Interviewer: The target is a DNA-binding NarL/FixJ family response regulator from Armatimonas: MSTQPNRITTSCPLTPALKNLLETAVLLRTTNNKILADYLCVSEETVKSGFRRIGQQIQTHSRSETLLHALLQGWVVPPFEFRS

The starting nanobody, numbered sequentially, is: EVQLLESGGGEVQPGGSLRLSCAASGFTFSSYAMSWYRQAPGKQREWVSVITSSGTINYAESVKGRFTISRDNAKNTLYLQMSSLRAEDTAVYYCAKLVWSSYGDYVYFEYYWGQGTLVTVKP

Modelled complex:
Amino acid sequence: MSTQPNRITTSCPLTPALKNLLETAVLLRTTNNKILADYLCVSEETVKSGFRRIGQQIQTHSRSETLLHALLQGWVVPPFEFRS
Amino acid sequence: EVQLLESGGGEVQPGGSLRLSCAASGFTFSSYAMSWYRQAPGKQREWVSVITSSGTINYAESVKGRFTISRDNAKNTLYLQMSSLRAEDTAVYYCAKLVWSSYGDYVYFEYYWGQGTLVTVKP
């Protein structure tokens, strides 16, 4: 049974690998291919291809837009940081 | 100066309900995504829910179906209606403003927090 009132959480349409790419980008505060590739132990081309595929799938036009979209959809959660 | 002031916390029996409010000032409230977080004693602060400027809403799985986030842009106020409360919902609840921007490959985000309001669900 699903609800439709204002906006409900939907399951993340991304594969685990693509979700992990976005989580890593949020964790490291960057979309830089080399930094992400080094952290994830993949090639820079894998990172570049990953962002391209996500952008096409969710119809975003930049990596920054892609990350913000994922945060606002609840697909990734930013690192906790307290300020007062 | 960004100011966020939570209220509405208190003690409640299991299965009970509370409505939290967050009064916002110092920024154009309607232009920003707003969220709720909570922190139980001895635990890390965790995300509860978000509502965007356009009204898109998401919830943490642990509260989905029990909590409802909403906003009143005319009153600069964010709300969290909590129902079917459980002992594990006991926490200090924080209102948060997310600031987001990017420059080249660098992304910047920052959260501004209120002082929190305590919710205690008695056993």

Designer: Every structure and binding outcome here comes from computation, not experiment.

Interviewer: In the binder's CDR1, A33 grazes target L72. Would A33→Y change binding?

Designer: Yes, it is predicted to bind more weakly. No reliable placement emerges, but tyrosine may be too bulky here.

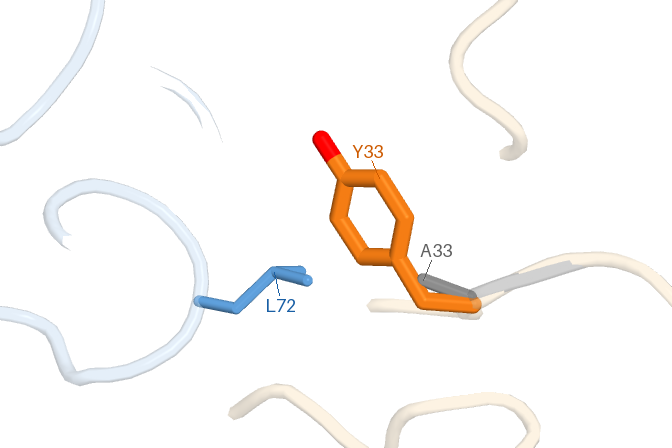
A33→Y overlaid on the parent pose near target L72, with the old side chain gray, the new orange and target residues blue. Throughout, dashed lines are the polar contacts of just the one model drawn; the text counts only contacts that most of the models share.

Interviewer: In CDR3, F109 rests against target V26, R29 and P78. Does F109→W strengthen or weaken the complex?

Designer: It greatly strengthens the modelled complex, and this becomes the parent sequence. Tryptophan keeps those contacts, reaches target P79 and hydrogen-bonds to V26's backbone, while binder Y112 meets target R83. The larger ring and its NH donor probably both help.

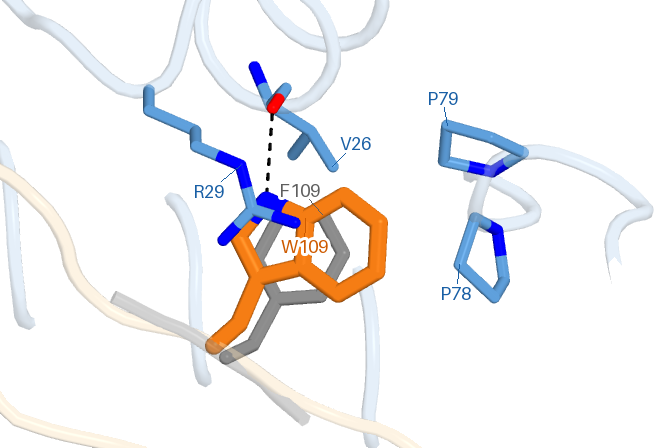
F109→W beside target V26, R29, P78 and P79.

Interviewer: CDR3's W100 hydrogen-bonds to target S64 and contacts L67, L68 and L71, while binder Y106 brushes target R29. Does W100→S/Y106→D bind more tightly than the parent sequence?

Designer: No, far less tightly by prediction, with no dependable pose. Removing the ring from those leucines is a plausible cause, though neither mutation is isolated.

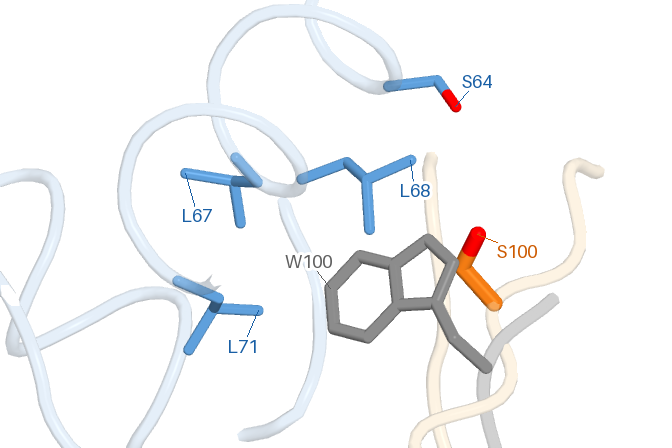
W100→S beside target S64, L67, L68 and L71.

Interviewer: CDR2's N58 touches target I8 and hydrogen-bonds to Q73. Would N58→S/W100→F, which also changes that leucine-facing ring, bind differently?

Designer: Yes, more strongly in the prediction, and both mutations carry forward. The pose shifts: serine keeps the Q73 bond, phenylalanine covers target S64 and the leucines, and framework W47 gains a hydrogen bond to target L72's backbone. Tryptophan's bond to S64 appears dispensable.

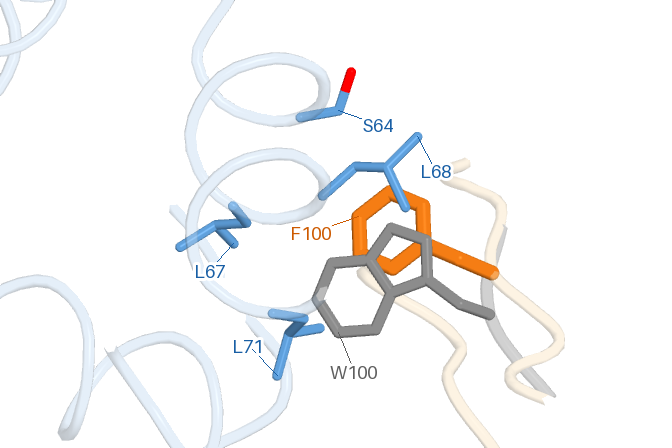
W100→F beside target S64, L67, L68 and L71.

Interviewer: Binder A33 still only skims target L72. Does A33→W strengthen or weaken the complex?

Designer: It sharply weakens predicted binding. Tryptophan reaches target L68, L71 and L72, but the binder shifts, losing its W47 hydrogen bond and F100's contact with target S64. As with tyrosine, there seems to be too little room.

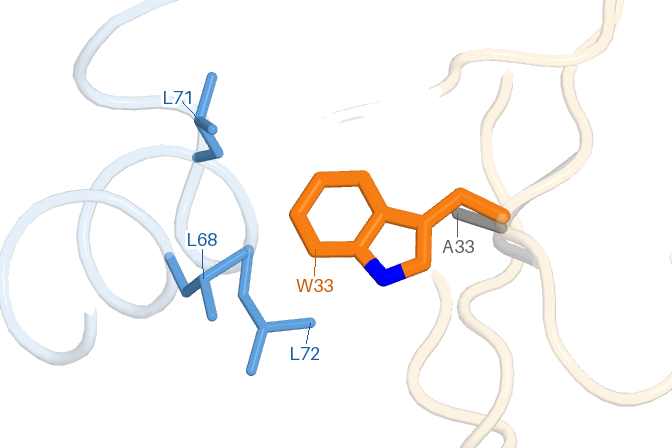
A33→W near target L68, L71 and L72, with the parent overlaid on the new pose.

Interviewer: In CDR3, S102 hydrogen-bonds to target S64, while V107 pairs backbones with target R29 and contacts R29, T30 and L67. Does S102→D/V107→A bind more tightly?

Designer: No, it is expected to bind far less tightly, and its placement is uncertain. Alanine may underfill valine's space, or aspartate's charge may be unwelcome.

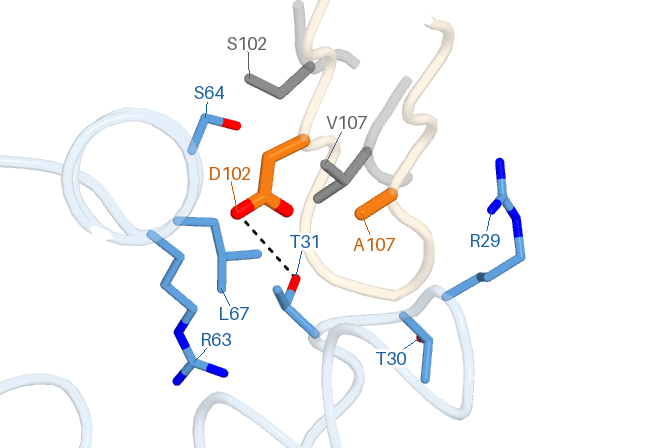
S102→D/V107→A near target R29, T30, R63, S64 and L67.

Interviewer: Binder W109 lies against target V26, R29 and P78, bonding to V26's backbone. Would W109→I alter binding?

Designer: Yes, predicted binding is much weaker, with no trustworthy pose. Isoleucine lacks both the broad ring and its NH, which probably explains the loss.

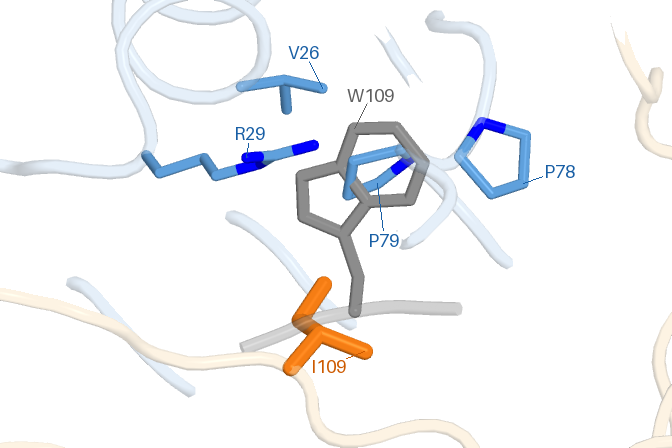
W109→I beside target V26, R29, P78 and P79.

Interviewer: CDR2's V50 contacts target L72. CDR3's D105 hydrogen-bonds to target N32 and, through its backbone, T30 and T31. Does V50→P/D105→Y strengthen or weaken the complex?

Designer: It weakens the computed complex considerably. The L72 contact and backbone bonds survive, but tyrosine touches N32 without bonding. That loss could be responsible, as could proline straining its strand.

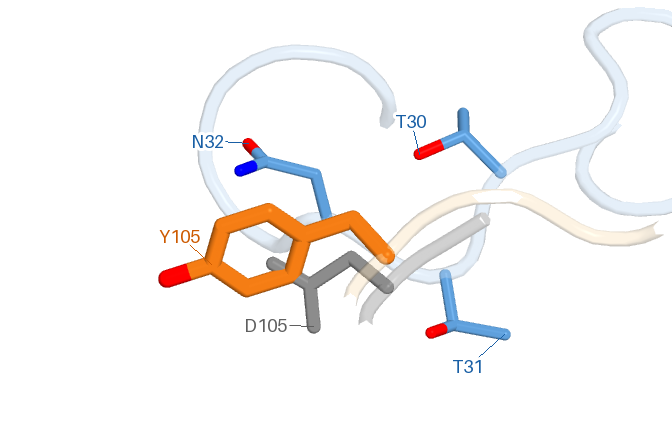
D105→Y beside target T30, T31 and N32.

Interviewer: Binder S58 hydrogen-bonds to target Q73, and CDR3's E110 hardly reaches target R29. Is S58→F/E110→L a tighter binder?

Designer: No, a far weaker one by prediction. Phenylalanine leans on Q73 without a hydrogen bond, and leucine only grazes target R83. Both hydrophobic replacements may suit these polar neighbours poorly.

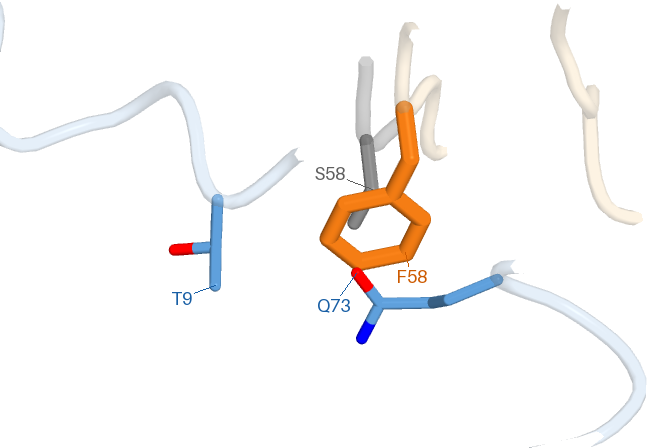
S58→F beside target T9 and Q73.

Interviewer: Binder V107 nestles among target R29, T30 and L67. Would V107→S alone make a difference?

Designer: Yes, modelled binding falls steeply, and no pose is convincing. Serine could still pair backbones with R29, so valine's hydrophobic bulk probably matters.

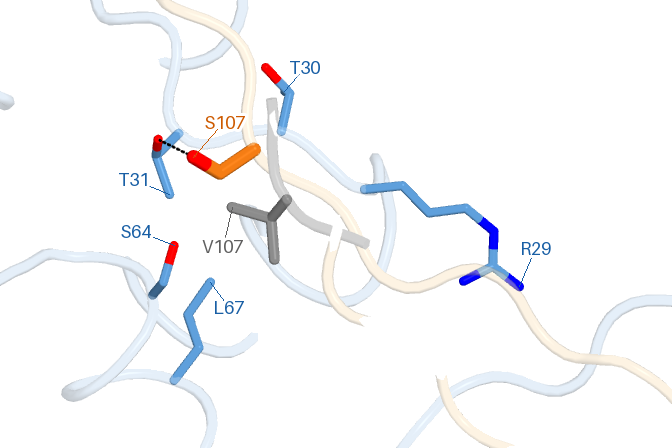
V107→S near target R29, T30 and L67.

Interviewer: Binder S102 bonds to target S64, and binder Y106 lightly touches target R29. Does S102→K/Y106→E strengthen or weaken the complex?

Designer: It is predicted to weaken it greatly. The pose shifts, and although binder Y111 bonds to target L71's backbone, lysine merely brushes target T31 and S64, and glutamate scarcely meets R29. Losing serine's short hydrogen bond may contribute.

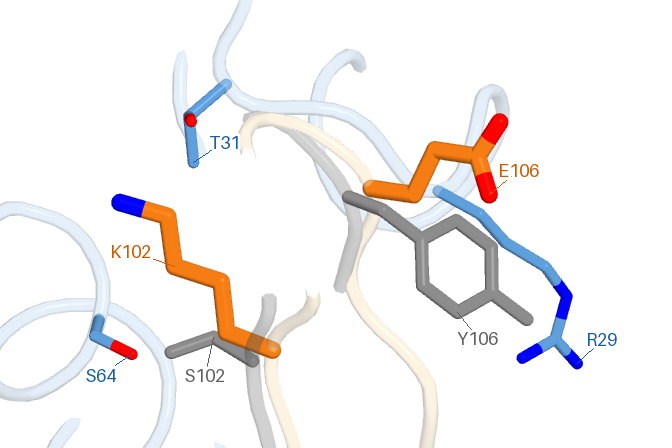
S102→K/Y106→E near target R29, T31 and S64.

Interviewer: S58→I/Y106→F changes the serine bonded to target Q73 and the tyrosine skimming target R29. Does it bind more tightly than the parent sequence?

Designer: No, less tightly in the model. The binder shifts, its Y111 meets target L71, and phenylalanine stays marginal. Isoleucine touches Q73 but loses the hydrogen bond, a likely cost.

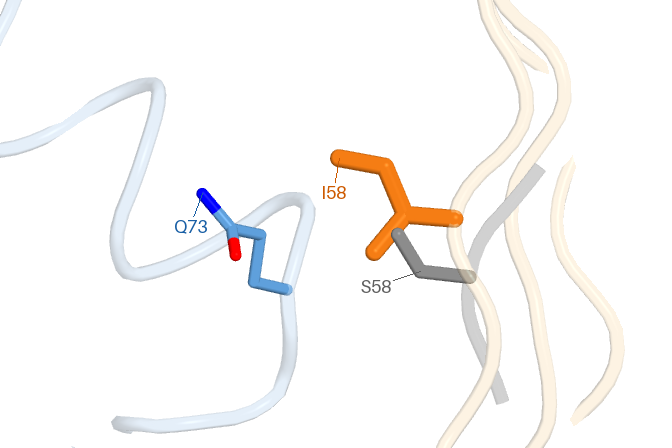
S58→I beside target Q73.

Interviewer: In CDR3, E110 grazes target R29 and Y111 rests on target P78. Would E110→D/Y111→R bind differently?

Designer: Yes, it is computed to bind far more weakly. Yet aspartate forms a salt bridge with target R83, and arginine bonds to the backbones of target P78 and P79. Binder W47 loses its hydrogen bond, but the contacts don't readily explain so large a drop.

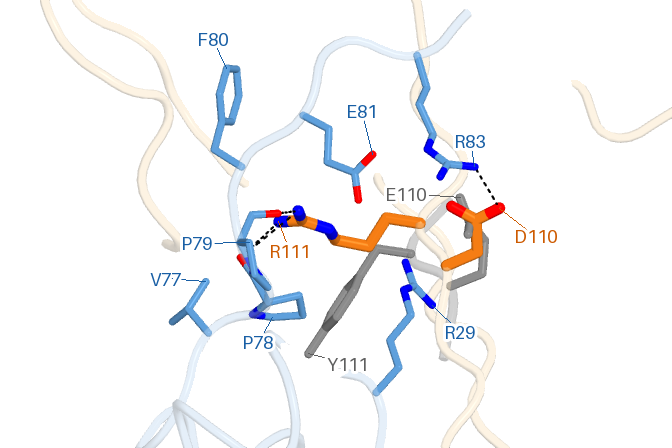
E110→D/Y111→R near target R29, P78, P79 and R83.

Interviewer: Binder F100 covers target S64, L67, L68 and L71, and binder W109 covers target V26, R29 and P78. Does F100→T/W109→I strengthen or weaken the complex?

Designer: It severely weakens predicted binding and leaves the pose unresolved. W109→I does that alone, so threonine's share is unknown.

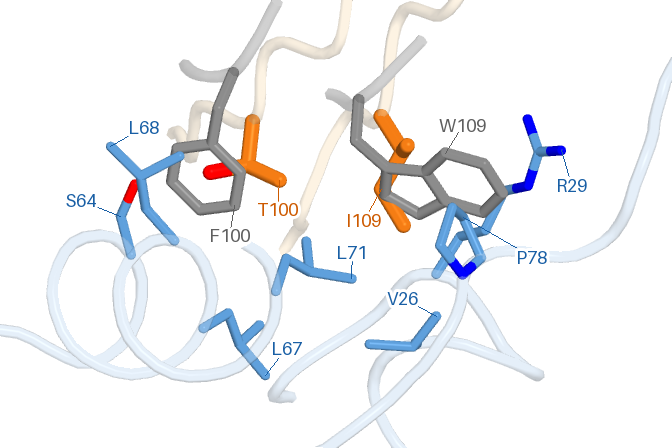
F100→T/W109→I near target V26, R29, L67, L68, L71 and P78.

Interviewer: D105→S/W109→L replaces that same tryptophan and the aspartate bonded to target N32. Is binding tighter?

Designer: No, it is expected to be far weaker, with no reliable arrangement. Leucine, like isoleucine, probably cannot replace a flat ring, though serine may contribute too.

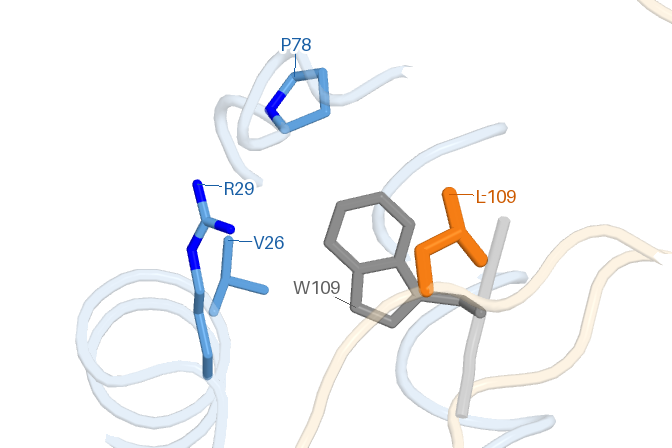
W109→L beside target V26, R29 and P78.

Interviewer: Binder V50 touches target L72, and binder F100 the neighbouring leucines. Would V50→S/F100→R change binding?

Designer: Yes, predicted binding is much weaker, and the placement is unclear. Setting a hydroxyl and a charge against leucines likely sacrifices hydrophobic packing.

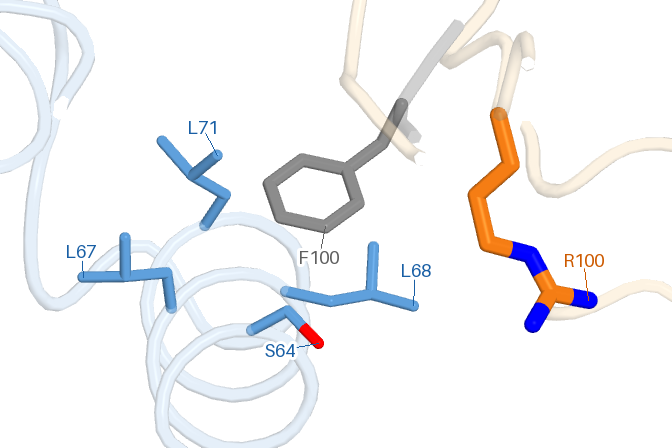
F100→R overlaid on the parent pose near target S64, L67, L68 and L71.

Interviewer: CDR2's T52 has no consistent target contact, and binder Y106 just brushes target R29. Does T52→R/Y106→F strengthen or weaken the complex?

Designer: It strengthens the modelled complex, and both mutations are kept. Arginine lies along target L72 and hydrogen-bonds to Q73, phenylalanine stays peripheral, and binder W109 gains contact with target L71. Arginine's long stem and polar tip plausibly suit that pair, though no variant isolates it.

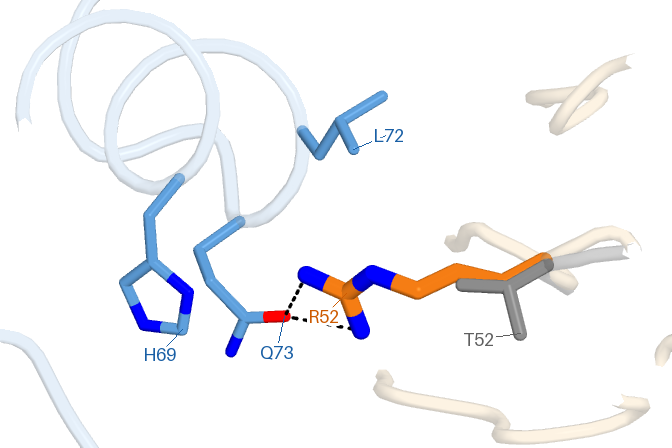
T52→R beside target H69, L72 and Q73.

Interviewer: Which variant ranks best overall?

Designer: T52→R/N58→S/W100→F/Y106→F/F109→W, predicted to bind far more strongly than the start: EVQLLESGGGEVQPGGSLRLSCAASGFTFSSYAMSWYRQAPGKQREWVSVIRSSGTISYAESVKGRFTISRDNAKNTLYLQMSSLRAEDTAVYYCAKLVFSSYGDFVYWEYYWGQGTLVTVKP

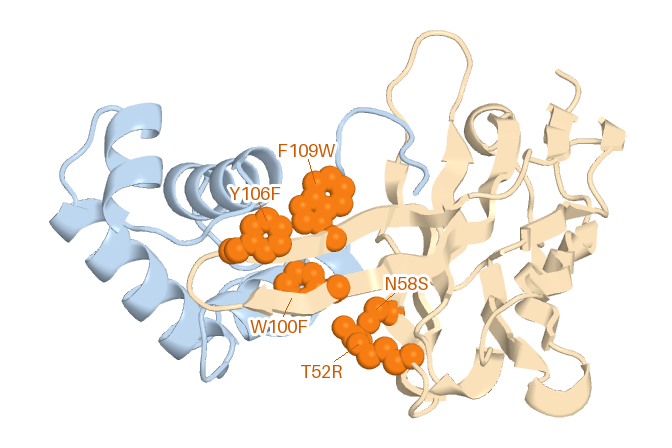
The final complex, target pale blue and binder pale orange, with mutated side chains as orange spheres.

Interviewer: What does this target want from a binder?

Designer: The predictions favor hydrophobic anchors in CDR3: tryptophan at 109 against target V26, R29 and P78, an aromatic ring at 100 over the helical leucines, and valine at 107 beside target L67. Around them, the best variant has polar partners: binder S102 for target S64, binder D105 for target N32, and binder R52 and S58 for target Q73. Those choices, like binder V50 and Y111, rest on paired mutations and are less certain.

The predictions disfavor large rings at binder position 33, aliphatic replacements at 109 and polar side chains at the hydrophobic anchors. Added contacts alone do not make a variant better.